Designing a nanobody against a bacterial hydrolase

This site on a bacterial hydrolase poses a mixed chemical problem. Prolines and a glycine offer a little nonpolar surface, set among backbone groups and polar or charged side chains. A binder has to cover that surface while giving new partners to any polar groups it takes away from water.

Target sequence: MPKPPRRLEKNSIALVVIDIQQLFRPLIHEADLVIANASRLIRFADKLDIPILLTEHYPQKLGPTVTELSDLIPRVEPIEKISFSCAGDHHFMSRLKSTHREQVVLCGIETHVCVYQTARDLLEEGYQVVVAADAVSSRQVSNRNLGLAYMRDIGVQVMTSEMSFFELLRIARTDDFRTVADILKENPRPGRASPSPASRKAGA

Starting nanobody, 113 residues: DVQLQASGGGSVQAGGSLRLSCVASQNISRFYALGWYRQVPGSQRERVALIVNGWIQYAGSVEGRFTISRDNAKNSIYLQMNNLKPEDSAVYYCRAKSKNPYWGQGTQVTVSS

This is the structural model for those sequences.
């Protein structure tokens, strides 16, 4: 049997947040749960100084990243793309390579389009790729489920957000563990998140 | 080749108000994203307020106190800043984006306690 993949390490990992934009919100299955778990991933990464890359697909049509996420990282400029794979955008690849990180955790939408194609391309670039299964979704559940299954078949590690947190921490009662302890206590559930009052559409 | 001219900064006591203006050299209707950012020395710029193709967003730290607006006839972008706090002190930059981003030169806002 082949060896298990290398464990996730705080100093080897980057977080990639893919296309969680306003127009998708009412269309995506369990969008509020995706947003809640992406928020946990972002706050975890920020508190532990893990680099965060943020993408937006064609924001002229799809709008900006949802306020719940962009407000957590006001200094991270979104990388705007029209390619489905983030790796198809030169600015994205340049920024990712500049992190000098060899492991990536992906979250975002859609599982079977931008997330899948990004995961596939980053595997080909030699990255160890994890997808946070509770922080990705699609308009149809069947596409999410098949996207996750196919990503697993081609070598993407499929984890929950919590699996990745505990793999990065390894040991309870460390300084890192204490820094993120309140994030670990959260228990996001389907259908609980409300639209942010800070994000309003201007009159047309 | 767009020039943005920011103005309206100054010194004000905590709780006061300022209105920032940014005048563009071209019709601002050509830009899908307009915004205000701020920067404190030693830090990266951060988003304050953003208009993207009809969506308006604010940083949580300014929500309810700041209002971004535009006037296409005057080629201008505004930031109304009410109930100012010392932590709002920064250089404020306007930004307009189509294919490329364009930045104003910045205007200093200083809020004393």
């Amino acid at each position: 049997m082949p060896k298990p993949p290398r464990r996730l390490e705080k100093n080897s990992i980057a977080l990639v947040v893919i296309d969680i934009q306003q127009l998708f919100r009412p269309l995506i299955h369990e969008a509020d749960l995706v947003i809640a778990n992406a928020s946990r991933l972002i706050r975890f990464a920020d508190k532990l100084d893990i680099p965060i890359l943020l993408t937006e697909h064609y924001p002229q049509k799809l709008g900006p990243t949802v306020t719940e996420l962009s407000d957590l990282i006001p200094r991270v400029e979104p990388i705007e793309k029209i390619s489905f794979s983030c790796a198809g955008d030169h600015h994205f690849m340049s920024r990712l390579k500049s992190t000098h990180r060899e492991q990536v955790v992906l979250c975002g939408i859609e599982t079977h389009v931008c997330v899948y194609q990004t995961a596939r391309d980053l595997l080909e670039e030699g990255y160890q790729v994890v997808v946070a299964a509770d922080a990705v979704s699609s308009r149809q559940v069947s596409n999410r489920n098949l996207g996750l299954a196919y990503m697993r078949d081609i070598g993407v590690q499929v984890m929950t957000s919590e699996m990745s947190f505990f793999e990065l921490l390894r040991i309870a009662r460390t300084d890192d563990f204490r820094t993120v302890a309140d994030i670990l206590k959260e228990n996001p559930r389907p259908g609980r998140a409300s639209p942010s009052p800070a994000s309003r559409k201007a009159g047309a | 080749d767009v020039q943005l001219q920011a103005s309206g900064g100054g010194s004000v006591q905590a709780g006061g108000s300022l209105r920032l203006s940014c005048v563009a050299s071209q019709n601002i209707s050509r830009f899908y994203a307009l915004g205000w950012y701020r920067q404190v020395p030693g830090s990266q710029r951060e988003r304050v307020a953003l208009i993207v193709n009809g969506w308006i967003q604010y940083a949580g730290s300014v929500e309810g106190r700041f209002t971004i607006s535009r006037d296409n006839a005057k080629n201008s972008i505004y930031l109304q800043m009410n109930n100012l706090k010392p932590e709002d002190s920064a250089v404020y930059y306007c930004r307009a984006k189509s294919k490329n981003p364009y930045w104003g030169q910045g205007t200093q806002v200083t809020v004393s306690s």

Residues are numbered sequentially along each chain, without an antibody scheme. All structures and outcomes here are computed predictions, plausible but unverified by measurement.

At the start, the binder's CDR2 loop lays Val52, Asn53, Trp55 and Gln57 along the target stretch from Pro59 to Thr67. Binder Tyr32 in CDR1 and Lys97 in CDR3 meet target Glu80, while binder Glu46 and Arg95 form salt bridges with target Arg75 and Glu77, respectively. Each variant is built from and compared with the reference, meaning the best design so far.

1. Q: What happens to binding if we go with Asn53→Leu? A: It is predicted to get much weaker. In the reference, this CDR2 asparagine rests against target Gln60 and hydrogen-bonds to its backbone. Leucine is similar in size but has no amide, and the variant finds no reliable binding position, which suggests that the polar contact matters. Asn53 stays.

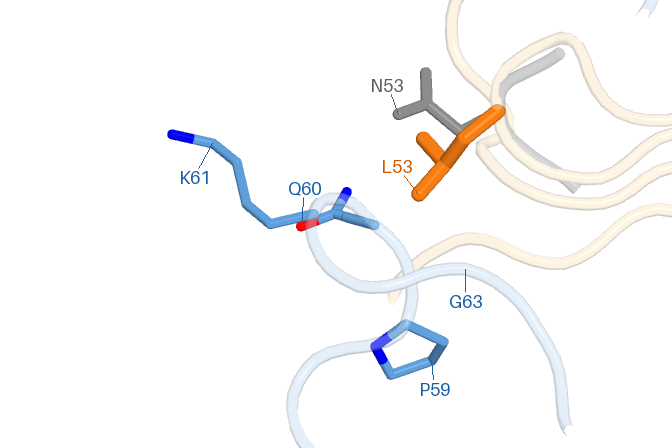
Asn53→Leu laid onto the earlier design's pose, with the old side chain gray, the new one orange, and target Pro59, Gln60, Lys61 and Gly63 blue. Here and below, any dashes link polar atoms that lie close in one sampled model; the text goes by what most predictions agree on, which may be fewer bonds.

2. Q: Is Tyr58→Trp something I'd regret ordering, binding-wise? A: Probably; predicted binding gets far worse. The binder's Tyr58, in CDR2, only grazes target Thr67 and Asp71, yet with tryptophan the model cannot place the nanobody with confidence. The larger ring may disturb the loop, but such light contacts do not explain so large a loss.

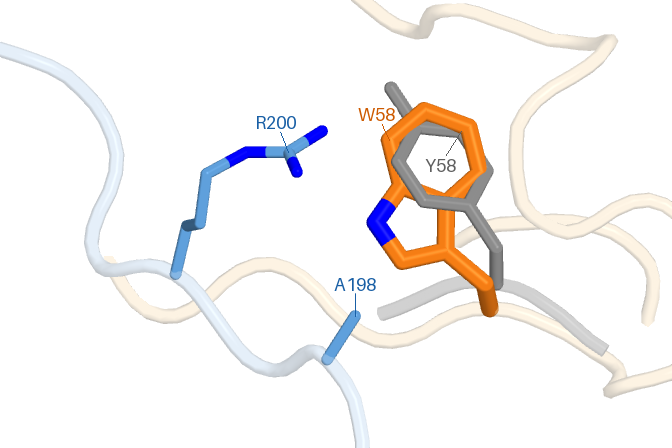
Tyr58→Trp, shown with target Ala198 and Arg200.

3. Q: What's the verdict on Ala59→Asp? A: Unfavourable, with much weaker binding expected. Ala59 in CDR2 sits just within reach of target Asp71, and the aspartate variant has no convincing docked arrangement. Repulsion between neighbouring carboxylates is a plausible cause. The starting design remains the reference.

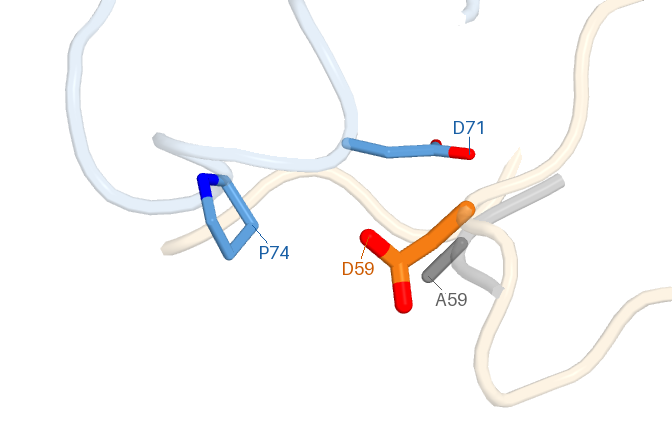
Ala59→Asp, shown with target Asp71 and Pro74.

4. Q: What happens to binding with Tyr32→Gln? A: In the model, it weakens greatly. The CDR1 tyrosine lies against target Gln60 and hydrogen-bonds to target Glu80. Glutamine can also form hydrogen bonds, but it is shorter and more flexible and may be unable to serve both partners. No dependable complex emerges, so Tyr32 is kept.

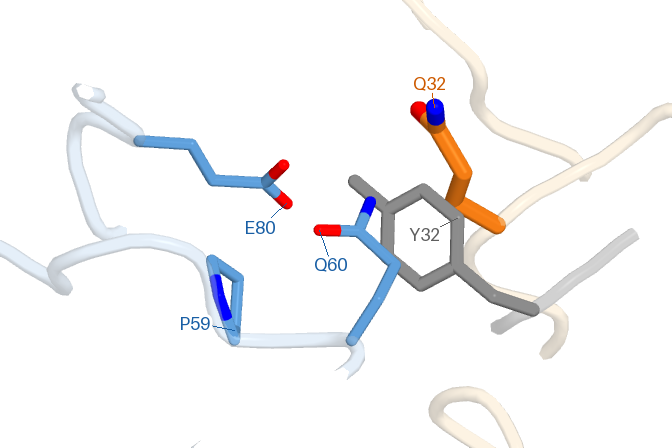
Tyr32→Gln, shown with target Pro59, Gln60 and Glu80.

5. Q: Would I regret ordering Trp55→Tyr? A: Probably; computed binding gets worse. Trp55 in CDR2 covers target Gln22, Gly63 and Pro64, and tyrosine keeps the glutamine and proline but loses the glycine. Glycine leaves the backbone accessible, which may suit the broad face of tryptophan's indole ring. A new contact between binder Ile51 and target Ala202 does not make up the difference.

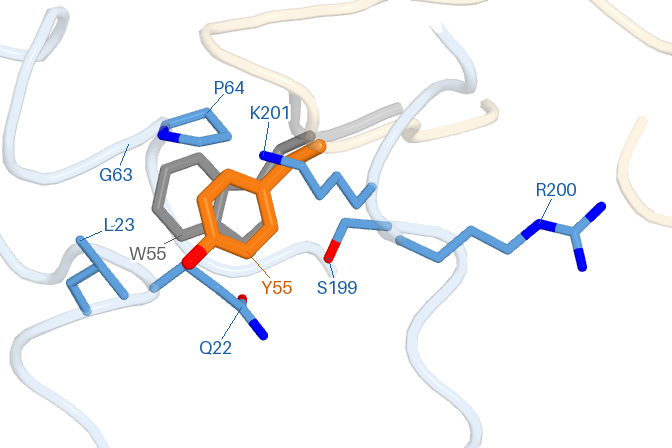
Trp55→Tyr, with target residues including Gln22, Leu23, Gly63 and Pro64.

6. Q: What's the verdict on Lys99→Glu? A: Favourable: predicted binding improves. Neither side chain at this CDR3 position keeps a lasting contact with the target. Elsewhere, binder framework residue Arg47 now settles against target Ser70 and hydrogen-bonds to its backbone. The charge reversal may act through overall electrostatics or loop shape, but the contacts do not show how. This variant becomes the reference, and Glu99 is carried forward.

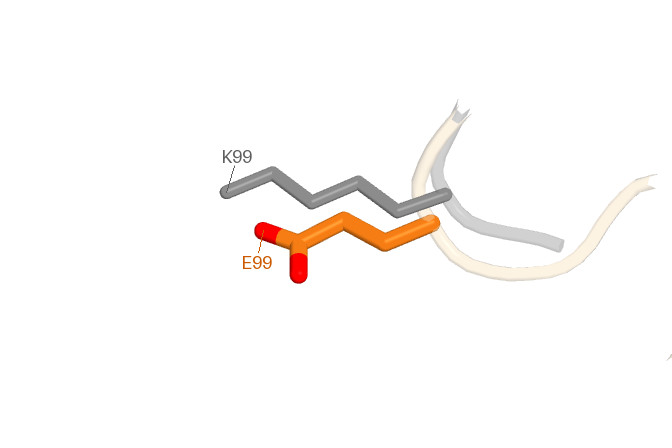
Lys99→Glu, with no target residue near enough to be drawn.

7. Q: What happens to binding if we choose Tyr32→Arg? A: It is expected to get much weaker. Arginine keeps the contact with target Gln60 and replaces the hydrogen bond to Glu80 with a salt bridge. However, binder Arg47 loses its new contacts with target Ser70, and binder Val52 comes off target Pro64. Accommodating arginine may shift the nanobody, so that an attractive charge pair comes at a cost elsewhere.

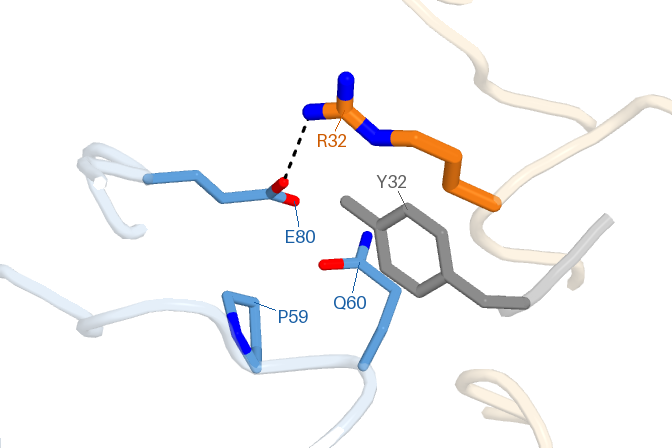
Tyr32→Arg, shown with target Pro59, Gln60 and Glu80.

8. Q: Is Tyr32→Leu a mutation I'd regret ordering? A: Probably; modelled binding is far worse. Leucine offers nonpolar bulk but lacks both tyrosine's flat ring for target Gln60 and its hydroxyl for Glu80. The variant has no well-defined placement, which suggests that hydrophobicity alone is not enough here.

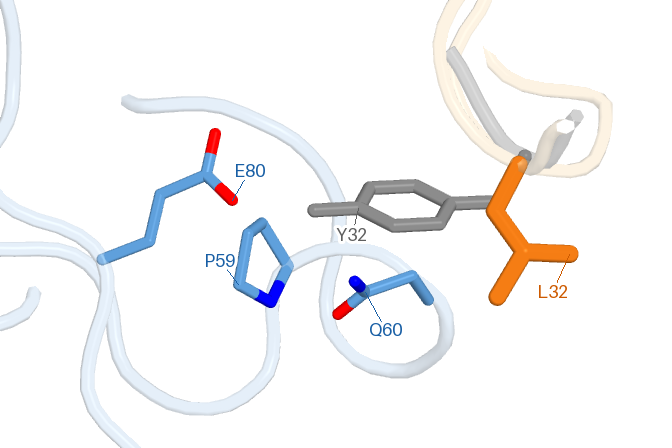
Tyr32→Leu, shown with target Pro59, Gln60 and Glu80.

9. Q: What's the verdict on Tyr32→Asn? A: Unfavourable, with a large predicted loss of binding. The model finds no trustworthy fit for this variant. Asparagine is polar but even shorter than glutamine, so it probably cannot span target Gln60 and Glu80 as tyrosine does.

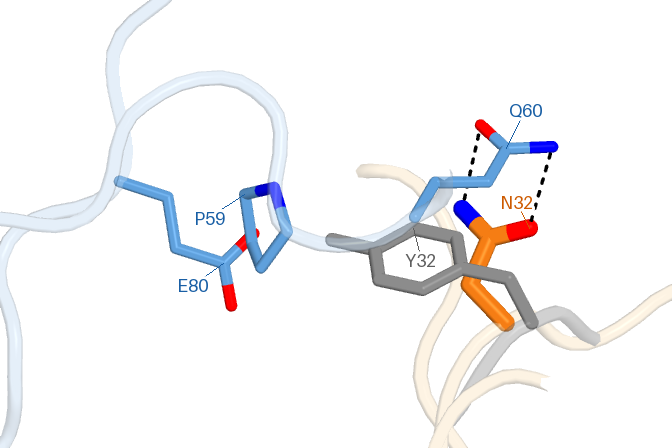
Tyr32→Asn, shown with target Pro59, Gln60 and Glu80.

10. Q: What happens to binding if we go with Trp55→Phe? A: The prediction is that it weakens. In the current reference, Trp55 touches target Gln22, Leu23, Gly63 and Pro64. Phenylalanine keeps all but Gln22, and binder Arg47 stops resting against target Ser70. As with tyrosine, a single ring seems too small to cover the whole patch. Trp55 stays.

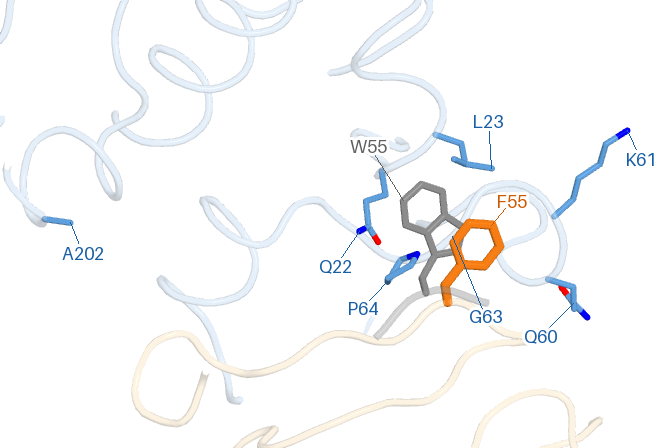
Trp55→Phe, with target residues including Gln22, Leu23, Gly63 and Pro64.

11. Q: Would I regret ordering Tyr32→Glu, binding-wise? A: Probably; binding is computed to be far worse. The mutation removes the ring beside target Gln60 and puts a negative charge where target Glu80 had a hydrogen-bond partner. No credible complex results. Repulsion may contribute, although neutral replacements also fare badly, so losing tyrosine may be reason enough.

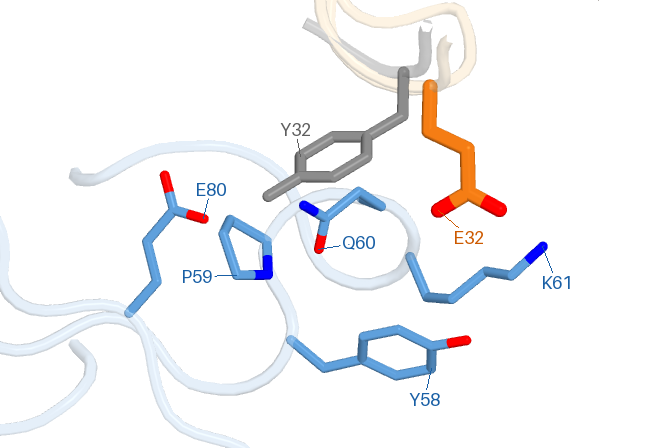
Tyr32→Glu, shown with target Tyr58, Pro59, Gln60, Lys61 and Glu80.

12. Q: What's the verdict on Tyr32→Gln now that the binder carries Glu99? A: Unfavourable, with much weaker predicted binding. Without tyrosine's contacts to target Gln60 and Glu80, the nanobody's position is again uncertain. The benefit of Glu99 does not appear to make them dispensable.

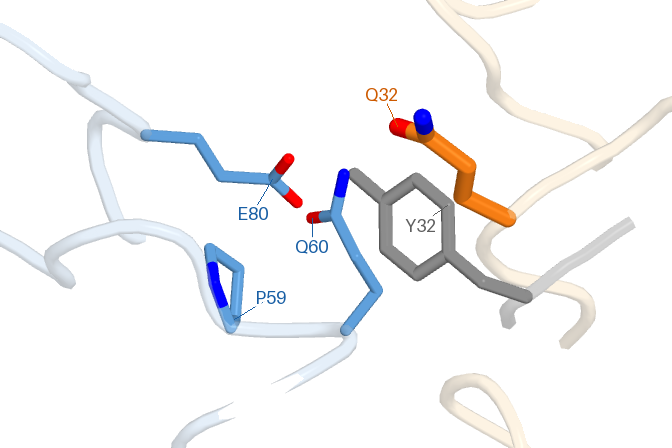
Tyr32→Gln, shown with target Pro59, Gln60 and Glu80.

13. Q: What happens to binding with Gln57→Met? A: It falls sharply in the model. Gln57 in CDR2 leans on target Pro64 and hydrogen-bonds to Thr67 and the backbone of Thr65. Methionine touches Pro64 and Thr67 but makes neither bond, and binder Trp55 loses target Leu23. Filling this space without satisfying the target's polar groups looks like a poor exchange, and Gln57 is kept.

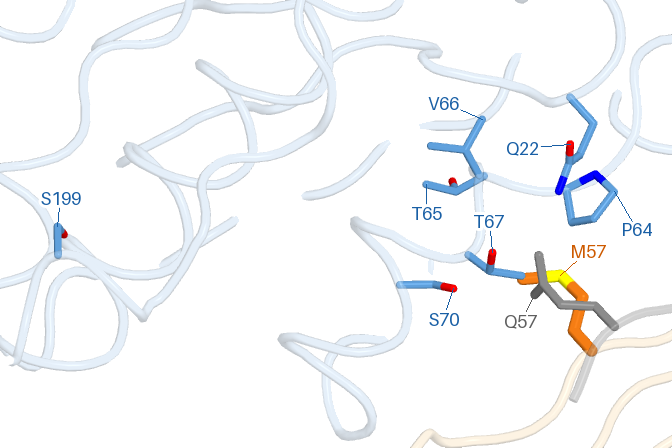
Gln57→Met, with target residues including Pro64, Thr65, Val66 and Thr67.

14. Q: Is Trp55→Tyr something I'd regret ordering alongside Glu99? A: Probably; predicted binding gets worse. Tyrosine holds target Gln22, Leu23 and Pro64 but again gives up Gly63. Binder Gln57 gains a hydrogen bond to target Ser70 while binder Arg47 loses one, and the backbone of binder Gly60 loses its bond to target Asp71. The repeated loss at Gly63 supports the idea that ring area matters.

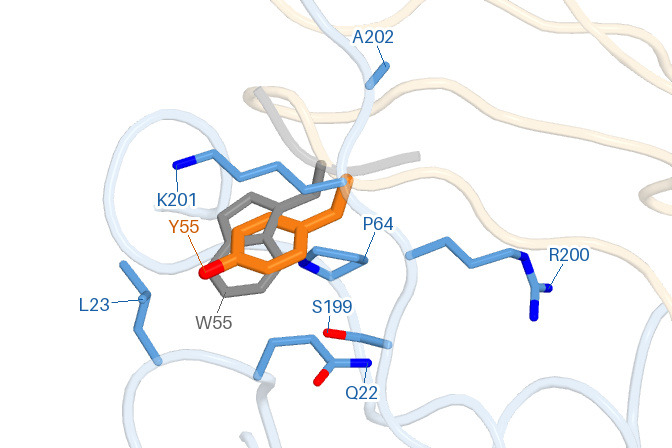
Trp55→Tyr, with target residues including Gln22, Leu23 and Pro64.

15. Q: What's the verdict on Val52→Leu? A: Favourable: binding is expected to improve. In the reference, this CDR2 valine meets target Pro59, Gly63 and Pro64, whereas leucine touches only the prolines. Binder Leu50 now reaches target Pro64, binder Trp55 reaches target Lys61, and binder Ser43 hydrogen-bonds to target Arg75, although binder Arg47 lets go of target Ser70. The longer nonpolar side chain may seat the loop better against the proline rings. This variant, with Leu52 and Glu99, becomes the reference.

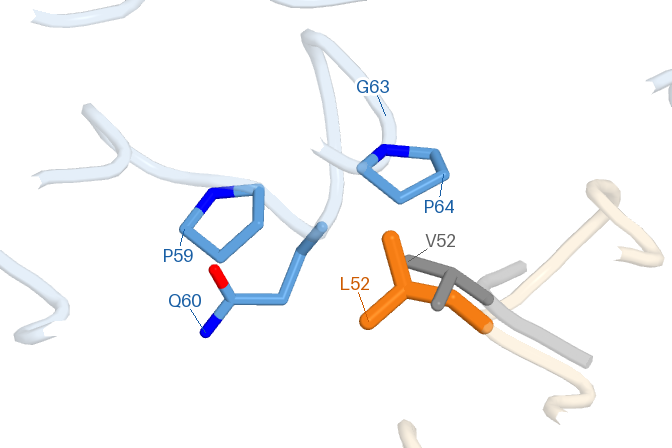
Val52→Leu, shown with target Pro59, Gln60, Gly63 and Pro64.

16. Q: What happens to binding if we go with Tyr32→Phe? A: It is predicted to get far weaker. Tyr32 now lies against both target Gln60 and Glu80 and still hydrogen-bonds to the latter. Phenylalanine lacks only the hydroxyl, yet the model no longer settles on a binding position. This points to the hydroxyl and its bond to Glu80 as central to tyrosine's role.

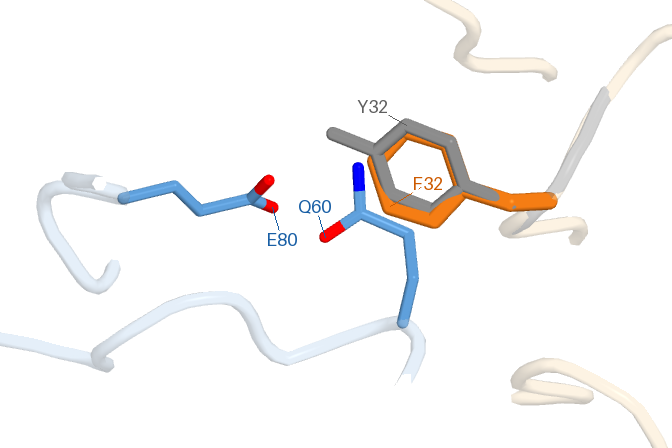
Tyr32→Phe laid onto the earlier design's pose, with target Gln60 and Glu80.

17. Q: Would I regret ordering Tyr58→Trp in a binder with Leu52 and Glu99? A: Probably; modelled binding gets worse. Where tyrosine brushes target Thr67 and Asp71, tryptophan lies against Ala198 and Arg200 near the target's C-terminus. Binder Arg47 regains a hydrogen bond to target Ser70, and binder Lys97 gains a salt bridge to target Glu80. However, the binder's Ser43, Leu50 and Trp55 lose the contacts that arrived with Leu52, so the bulkier ring may undo that seating. Tyr58 stays.

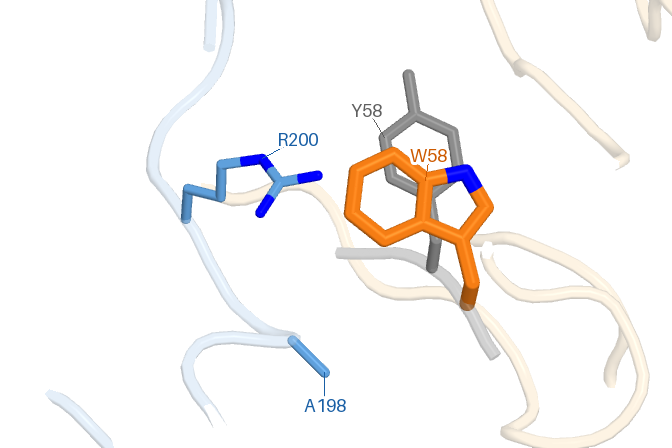
Tyr58→Trp, shown with target Ala198 and Arg200.

The best design overall combines Val52→Leu and Lys99→Glu. It is predicted to bind far better than the starting nanobody, with moderate confidence in the modelled interface.

Final sequence: DVQLQASGGGSVQAGGSLRLSCVASQNISRFYALGWYRQVPGSQRERVALILNGWIQYAGSVEGRFTISRDNAKNSIYLQMNNLKPEDSAVYYCRAKSENPYWGQGTQVTVSS

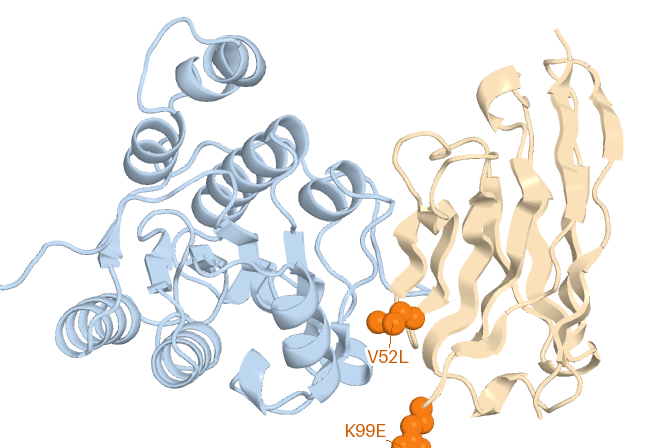
The whole final complex, with the target pale blue, the binder pale orange, and the side chains that differ from the start as orange spheres.

The predictions favour a binder that covers target Pro59 to Pro64 with nonpolar side chains. Binder Leu52 meets both prolines, Leu50 adds to the cover on Pro64, and Trp55 spreads across target Gln22, Leu23 and Lys61 through Pro64. Around this patch they favour well-placed polar groups: a tyrosine at binder position 32 for target Glu80, an asparagine at 53 for the backbone of target Gln60, and a glutamine at 57 for target Thr65 and Thr67. Glutamate is preferred to lysine at binder position 99, apparently for indirect reasons.

Further modelled support comes from positions whose alternatives are untested. Binder Ser43, Gln44, Glu46 and Arg47 gather around target Pro74 and Arg75, binder Tyr37 and Arg95 hold target Glu77, and binder Gly60 and Lys97 meet target Asp71 and Glu80, respectively.

On the binder, the predictions argue against replacing Tyr32, even with phenylalanine, shrinking the ring at 55, or trading the amides at 53 and 57 for nonpolar groups. They also disfavour tryptophan at 58 and aspartate at 59, even though the original residues there make only light contact with the target.